# Side-chain changes in a nanobody against a bacterial response regulator domain

Let us begin with the surface that the nanobody covered in the model. The target was a bacterial response regulatory domain-containing protein, and the site comprised the largely hydrophobic face of one helix, a neighboring loop and the start of another helix, with charged residues around it.

Target sequence: MSAPTILVTDDDEAIREVVQMTLEIIAGWSVLTAASGAEAVEVARAHQPDAVLMDMMMPGMNGLEATAALAADETTRHIPVVLLTAKAQVDDAPGVRGVIAKPFAARELPAQMAELLGWPAP

Starting nanobody (VHH): QVQLVESGGGLVQPGGSLRLSCAASGRGFDDYTINWVRQPPGKGLEWVSGISSKGDLVVYADSVEGRFTIIRDNDKKMVYLQMTSLKTEDTAVYYCAKDKVFFFLLGGAFTSEGQGTQVTVSS

Computed backbone of the complex, before any changes:
């Protein structure tokens, strides 16, 4: 069984780098990155990750808009999205599998994602 | 360019608590990650904790995980390190340092810009 692939979407380069390192080293997952909501939609369509970790607050297309775009497209609507947000009330929006509250600790992120996604604990 | 000044150090008993402050002046504070690094007596610099520019992501060295908490307040241009369950091995001069990414966590070189703040954990 191959490792799952996570698309990590955040406009903050420092967050993308640390989250990628953490998921790869601690969980053994494969990681793709996107710096914007629009890029996340494009990468998800092209590369079909097993899940998306999506920052809520990004310039241009925000995380909720990107999640809605993924949910509206037949080729990506099956991909679960976990939002990073301060706003817990968005967890029932179309396409949202769950939310992780900010601030988040890098070390805890793999276990939090696995629980929300129904995956084996890393 | 942003300049950082550390404060809040002191003498404390093992098991005690202390809160360090990192006050910023100048422009651009909101554009940087902020990291705490420390220098134990007679030893080199050791990265302790970092926080992303907007405070969304926090990271900790294994040696301090569960005991230290990093917080930032960008409106007040402050970063704090709340230390609890202090041990004698936490004795060090503590520095805060800016970075665009978490370069120090990834093994990059640290250059001290401030004088740091002394934390001494001793009976």
């Amino acid at each position: 069984m191959s490792a799952p692939t996570i698309l990590v979407t955040d406009d903050d380069e420092a967050i993308r780098e640390v989250v990628q390192m953490t998921l790869e080293i601690i969980a053994g997952w494969s990681v793709l990155t996107a710096a914007s909501g629009a890029e996340a939609v494009e990468v998800a369509r092209a590369h079909q990750p097993d899940a998306v970790l999506m920052d809520m607050m990004m310039p241009g297309m925000n995380g909720l808009e990107a999640t809605a775009a993924l949910a509206a497209d037949e080729t990506t609507r099956h991909i679960p999205v976990v939002l990073l947000t301060a706003k817990a009330q968005v967890d029932d929006a179309p396409g949202v599998r769950g939310v992780i509250a900010k601030p988040f600790a890098a070390r805890e992120l793999p276990a939090q994602m696995a629980e929300l996604l129904g995956w084996p604990a890393p | 360019q942003v300049q950082l000044v550390e404060s809040g150090g002191g003498l404390v008993q093992p098991g005690g608590s202390l809160r360090l402050s990192c006050a910023a002046s100048g422009r651009g504070f909101d554009d940087y990650t902020i990291n705490w690094v420390r220098q134990p007596p007679g030893k080199g610099l050791e990265w302790v904790s970092g926080i992303s520019s907007k405070g969304d992501l926090v990271v900790y060295a294994d040696s301090v995980e569960g005991r230290f908490t990093i917080i930032r307040d960008n409106d007040k241009k402050m970063v704090y390190l709340q230390m609890t369950s202090l041990k004698t091995e936490d004795t060090a001069v503590y520095y805060c340092a800016k970075d665009k990414v978490f370069f120090f966590l990834l093994g990059g070189a640290f250059t001290s810009e401030g004088q740091g703040t002394q934390v001494t954990v001793s009976s």

The structures and effects on binding all came from prediction, so take them as presumably sensible estimates rather than measurements. Numbering ran sequentially along each chain, without an antibody scheme.

At the outset, the binder's CDR2 lay along the target loop, where its Asp56 and Val58 made backbone hydrogen bonds and its Leu57 nestled among hydrophobic side chains. CDR3 covered the helix face, while binder Asp62 and Glu65 formed salt bridges with target Arg107. Each variant was made from, and compared with, the best design so far, which I will call the baseline.

## p.Gly55Ile

The first change put isoleucine in place of Gly55, a CDR2 residue that only grazed target Pro103. The calculation strongly disfavored it, and the baseline stood. The nanobody could no longer be placed reliably on the target. Perhaps this turn needed a backbone shape that is easy for glycine but awkward for a beta-branched residue.

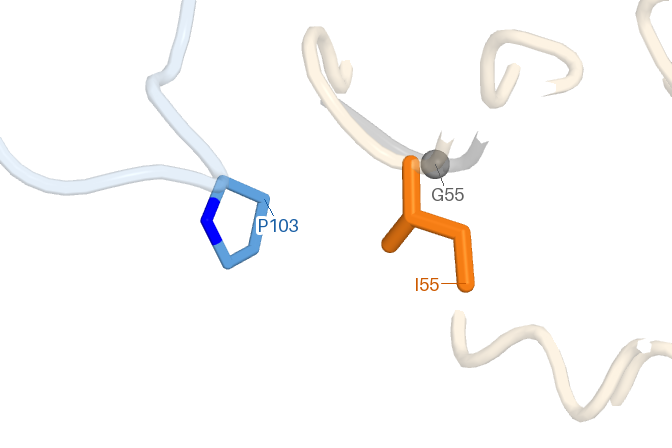
The p.Gly55Ile change, with the old residue in gray, the new side chain in orange and target Pro103 in blue. The close-ups each come from a single predicted structure, whose polar contacts are dashed; a bond that most other predictions lack is treated as absent in the text.

## p.Ser52Gly, p.Leu57His, p.Phe102Pro and p.Leu106Gln

Four binder positions changed together. Ser52 had rested on target Ile15, and Leu57 on target Ile15, Val18, Phe104 and Ala106. In CDR3, Phe102 had covered target Ala14 and Val18, and Leu106 had met target Met21.

This variant was expected to be a much weaker binder and was dropped. No dependable binding arrangement emerged. Removing so much hydrophobic contact was a plausible cause, though no single change could be blamed.

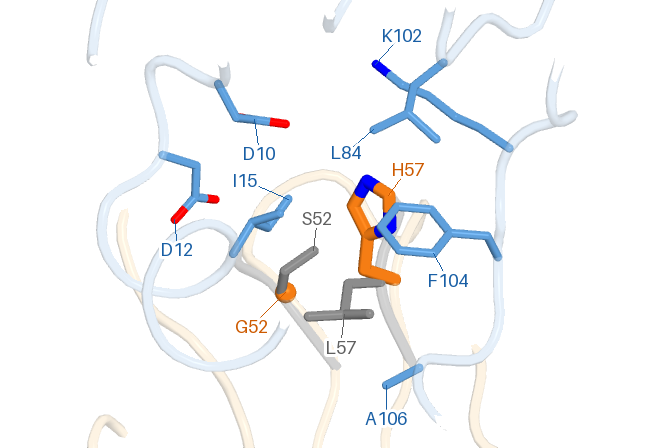
The p.Leu57His and p.Ser52Gly changes, overlaid on the earlier design's pose, with target Asp10, Asp12, Ile15, Leu84, Lys102, Phe104 and Ala106.

## p.Asp31Lys and p.Val58Leu

Asp31, in CDR1, had no lasting contact with the target. Binder Val58 leaned on target Ala105 and made backbone hydrogen bonds to target Phe104 and Ala106.

The pair was favored by the calculation, and both changes entered the baseline. Leu58 kept those bonds and now lay against target Pro103, while Lys31 found no steady partner. The longer leucine may have fitted the loop better, but its effect was not separated from that of the charge reversal.

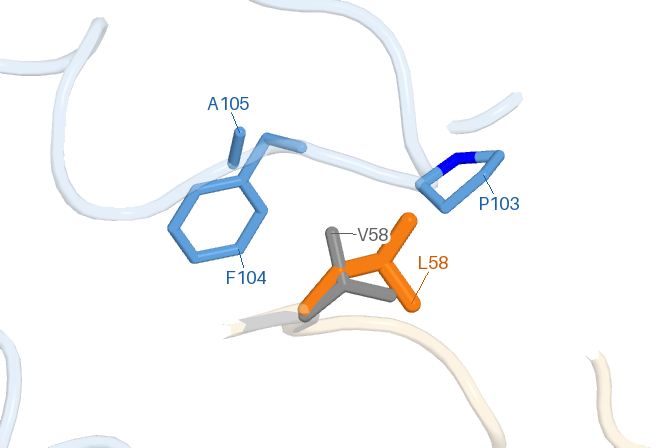
The p.Val58Leu change beside target Pro103, Phe104 and Ala105.

## p.Phe102Tyr

What would one added hydroxyl do to binder Phe102, whose ring lay over target Ala14 and Val18? The calculation disfavored it heavily, so phenylalanine stayed. Tyrosine touched the same two residues, but neighboring binder Val101 lost its contact with target Glu13. A polar group may have been costly on this nonpolar patch, or may have nudged the loop.

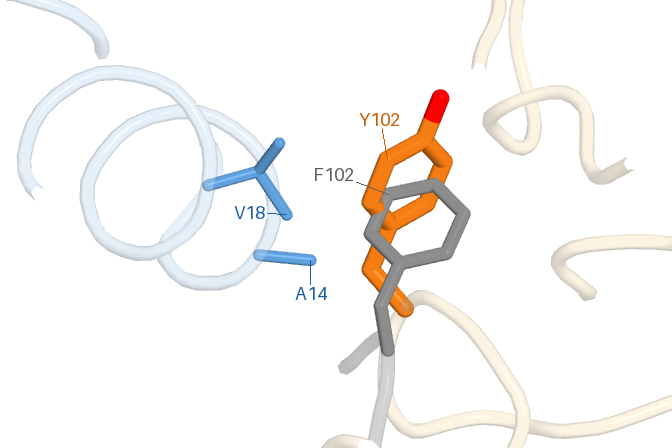
The p.Phe102Tyr change with target Ala14 and Val18.

## p.Val101Gly

Next door, this change removed the side chain of binder Val101, which had rested on target Glu13 and Ala14. The result was expected to be a stronger binder and became the baseline. Gly101 merely brushed target Ala14, so the contacts did not explain the gain. Possibly glycine let CDR3 settle with less strain.

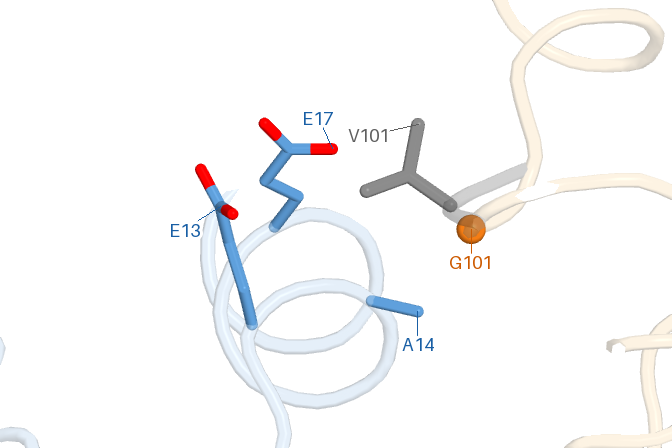
The p.Val101Gly change with target Glu13, Ala14 and Glu17.

## p.Thr111Asp

Here a negative charge replaced Thr111, which sat late in CDR3 with no regular partner on the target. The variant was disfavored by the calculation and set aside. Aspartate found no partner either, leaving the loss unexplained by contacts. An effect on loop shape was one possibility.

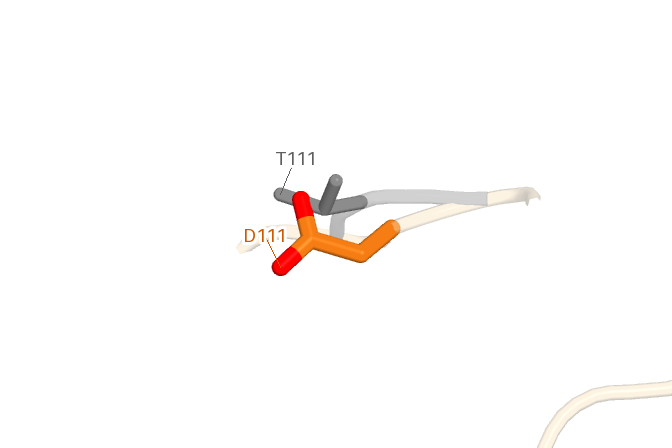
The p.Thr111Asp change, with no target residue near enough to be drawn.

## p.Ser52Tyr and p.Gly101Asp

Two small binder residues grew: Ser52, which sat against target Ile15, and Gly101, which skimmed target Ala14. A far weaker binder was expected, and neither change was kept. The model gave no trustworthy placement. Tyrosine might have crowded the helix, or aspartate might have been repelled by target Glu13 and Glu17; this pair alone could not tell us.

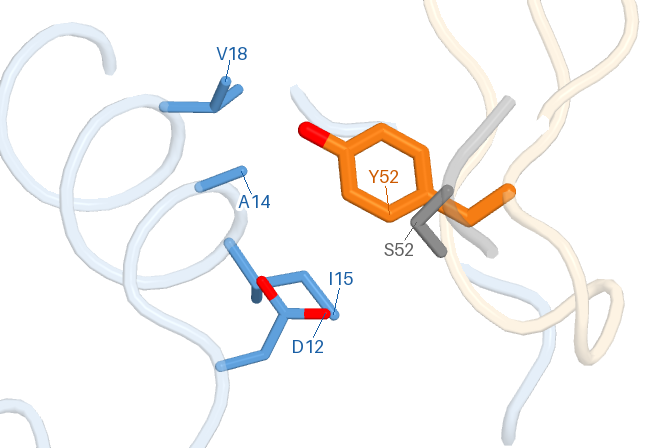
The p.Ser52Tyr change with target Asp12, Ala14, Ile15 and Val18.

## p.Leu106Arg

This change swapped binder Leu106, a hydrophobic partner of target Met21, for a long, positively charged side chain. The calculation had no real preference, so the baseline kept leucine.

Arg106 held no steady contact, but other binder residues gained some. Ser53 hydrogen-bonded to target Asp12, Phe104 reached target Met21, and Leu105 met target Glu17. These gains may have offset the loss of leucine.

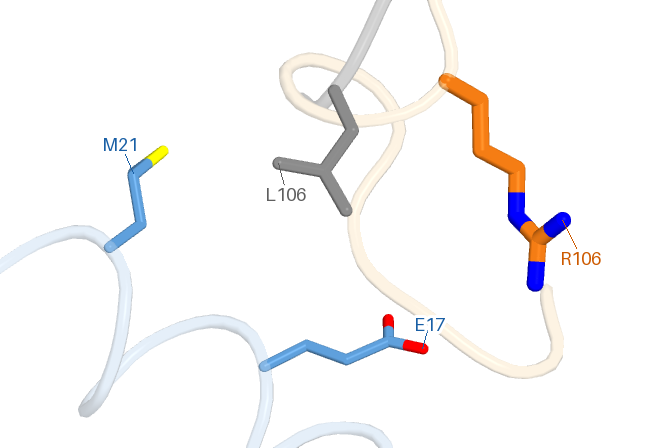
The p.Leu106Arg change with target Glu17 and Met21.

## p.Asp56Met

Back in CDR2, Asp56 lay against target Lys102, formed a salt bridge with it, and shared a backbone hydrogen bond with target Phe104. Methionine in its place was strongly disfavored by the calculation, and aspartate remained.

Met56 preserved the packing and the backbone bond, but the salt bridge vanished, and binder Ser52 came off target Ile15. The likely lesson was that the lysine needed an opposite charge as well as something to lean on.

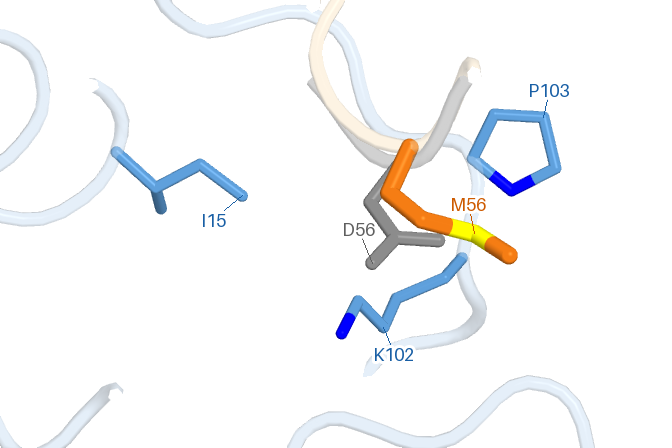
The p.Asp56Met change with target Ile15, Lys102 and Pro103.

## p.Gly55Asn

Binder Gly55, in glancing contact with target Pro103, now became asparagine. Predicted binding was about the same, and glycine was retained. Asn55 brushed target Lys102 and Pro103, while binder Asp56, Leu58 and Leu105 gained packing against target Ile15, Phe104 and Val18, respectively, to no net benefit. Asparagine readily adopts glycine-like turn conformations, which could explain why it was tolerated where isoleucine was not.

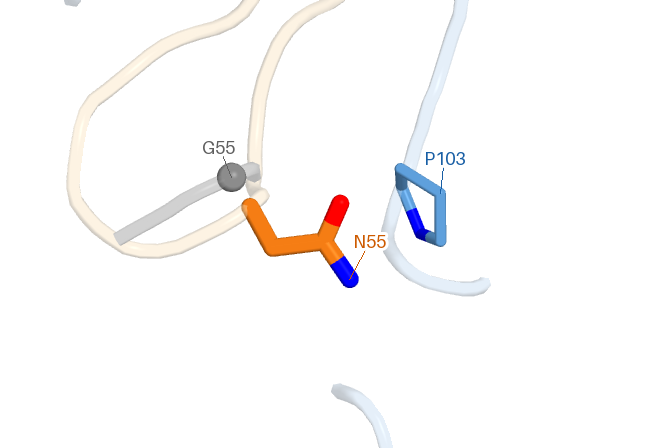
The p.Gly55Asn change beside target Pro103.

## p.Ser52Tyr

Tyrosine again replaced binder Ser52, the neighbor of target Ile15, this time alone. The variant was expected to be a much weaker binder and was discarded. Once more there was no reliable placement. Tyrosine was therefore enough to do the damage without Asp101, probably because the ring had too little room beside the helix.

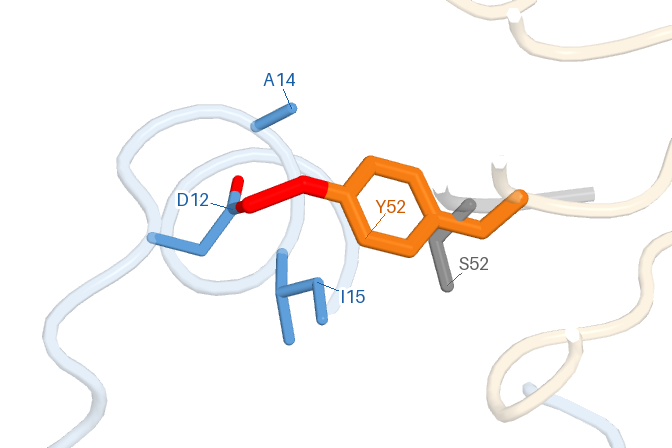
The p.Ser52Tyr change with target Asp12, Ala14 and Ile15.

## p.Thr33Val, p.Phe103Leu, p.Leu106Arg and p.Ala109Asn

In CDR1, Thr33 just reached target Ala14. In CDR3, Leu106 rested on target Met21, while Phe103 and Ala109 had no consistent target contact. The calculation favored this combination, and all four changes joined the baseline.

Their own contacts were sparse: Val33 grazed target Ala14, Arg106 grazed target Glu17, and Leu103 and Asn109 held none steadily. Elsewhere, however, binder Phe104 gained target Val18 and binder Leu105 gained target Met21. CDR3 may have shifted to present these hydrophobic side chains better. Since p.Leu106Arg alone had been neutral, the gain presumably needed at least one of its companions.

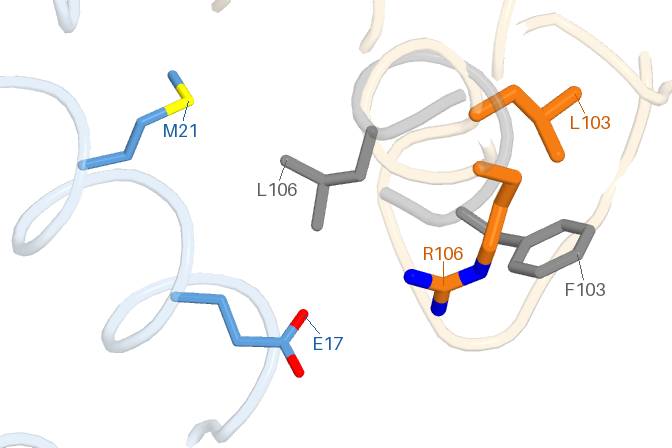
The p.Leu106Arg and p.Phe103Leu changes with target Glu17 and Met21.

## p.Gly55Val and p.Leu57Trp

Both changes added bulk to CDR2, where Gly55 skimmed target Pro103 and Leu57 sat among target Ile15, Val18, Phe104 and Ala106. The pair was sharply disfavored by the calculation and went no further. No convincing complex was modelled. Valine may have strained the turn, as proposed for isoleucine, and tryptophan may have overfilled the pocket, but the two effects could not be separated.

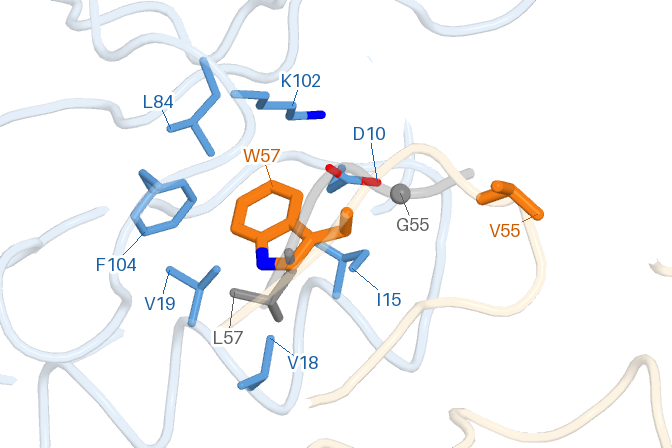
The p.Leu57Trp and p.Gly55Val changes with target Asp10, Ile15, Val18, Val19, Leu84, Lys102 and Phe104.

## p.Asp30Glu, p.Asp56Gly, p.Leu58Val and p.Leu105Gly

On the binder, Asp30 had no stable target contact, Asp56 paired with target Lys102, Leu58 lay on target Pro103, and Leu105 covered target Met21. With all four changed, a far weaker binder was expected, and the baseline held.

The backbone hydrogen bonds survived, Val58 returned to target Ala105, and Glu30 remained unengaged. However, Gly56 lost the lysine and Gly105 lost the methionine. The missing salt bridge echoed p.Asp56Met, although the other changes could also have contributed.

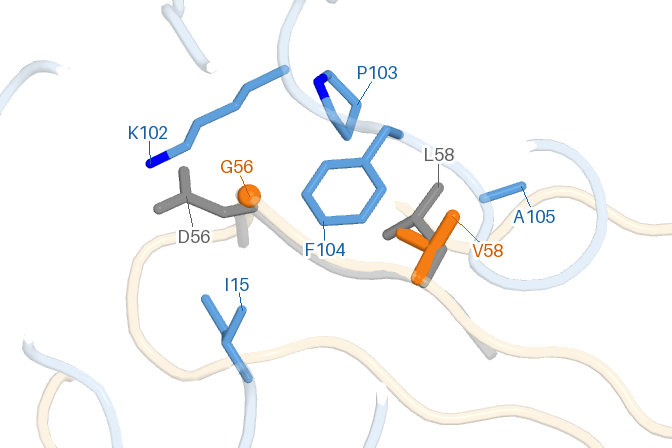
The p.Leu58Val and p.Asp56Gly changes with target Ile15, Lys102, Pro103, Phe104 and Ala105.

## p.Leu58Glu and p.Leu105Ile

Two binder leucines were replaced. Leu58 had touched target Pro103 while bonding to the loop's backbone, and Leu105 had touched target Met21. The calculation disfavored the variant by a wide margin, so both leucines stayed. Its position on the target was uncertain. A charge against the nonpolar loop seemed the likelier problem, but isoleucine's different shape could not be excluded.

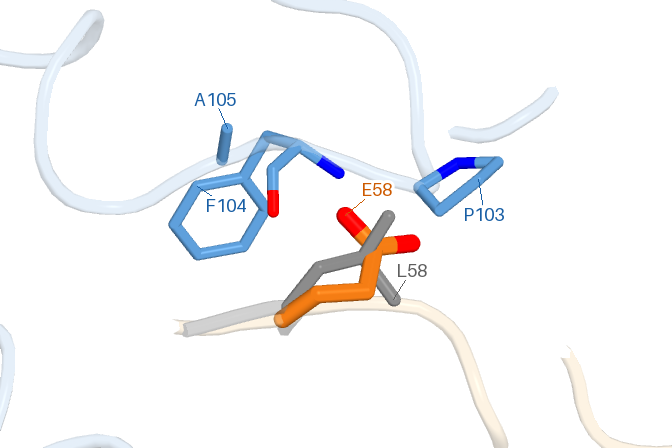
The p.Leu58Glu change, overlaid on the earlier design's pose, with target Pro103, Phe104 and Ala105.

## p.Val59Leu, p.Gly101Met, p.Phe102Tyr and p.Phe104Tyr

Binder Val59 lightly touched target Val18 and Ala106, as Gly101 did target Ala14. The binder's Phe102 covered target Ala14 and Val18, and its Phe104 covered target Val18 and Met21. This variant was expected to be a much weaker binder and was not adopted.

Leu59 now pressed on target Val18 and Met101 on target Glu17. Tyr102 kept the old ring's contacts, but Tyr104 only skimmed target Val18, and binder Leu58 lost its backbone bonds to target Phe104 and Ala106. Added bulk may have levered CDR2 away from the target loop, though p.Phe102Tyr had already been costly alone.

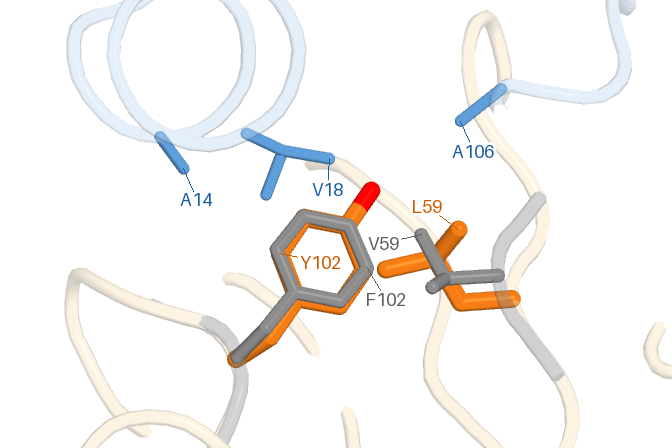
The p.Phe102Tyr and p.Val59Leu changes with target Ala14, Val18 and Ala106.

## The changes carried forward

The best design combined p.Asp31Lys, p.Thr33Val, p.Val58Leu, p.Val101Gly, p.Phe103Leu, p.Leu106Arg and p.Ala109Asn. It was expected to be a much stronger binder than the starting nanobody, and its interface was predicted with confidence.

Final sequence: QVQLVESGGGLVQPGGSLRLSCAASGRGFDKYVINWVRQPPGKGLEWVSGISSKGDLLVYADSVEGRFTIIRDNDKKMVYLQMTSLKTEDTAVYYCAKDKGFLFLRGGNFTSEGQGTQVTVSS

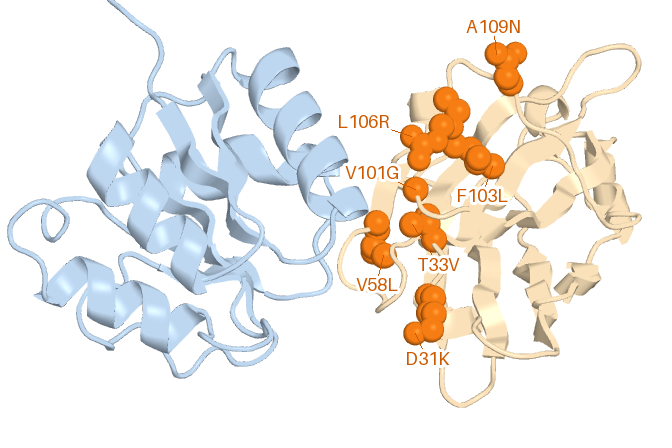
The whole final complex, with the target in pale blue, the binder in pale orange and side chains that differ from the start as orange spheres.

So what did this target want? In CDR2, the predictions favored a small Ser52 against target Ile15, a negative Asp56 paired with target Lys102, and Leu57 among target Ile15, Val18, Phe104 and Ala106. They also favored a design with nonpolar Leu58 on target Pro103, and with backbone bonds from binder positions 56 and 58 to the target loop. Nearby, binder Glu65 rested on target Arg107.

In CDR3, the predictions favored glycine at 101 and hydrophobic cover for target Ala14, Val18 and Met21, supplied by binder Phe102, Phe104 and Leu105.

The clearest things to avoid in the binder were tyrosine at 52 or 102, isoleucine at 55 and loss of the charge at 56, with a smaller predicted penalty for aspartate at 111. Histidine or tryptophan at 57 and glutamate at 58 were also suspect, though the calculation disfavored them only in combination with other changes.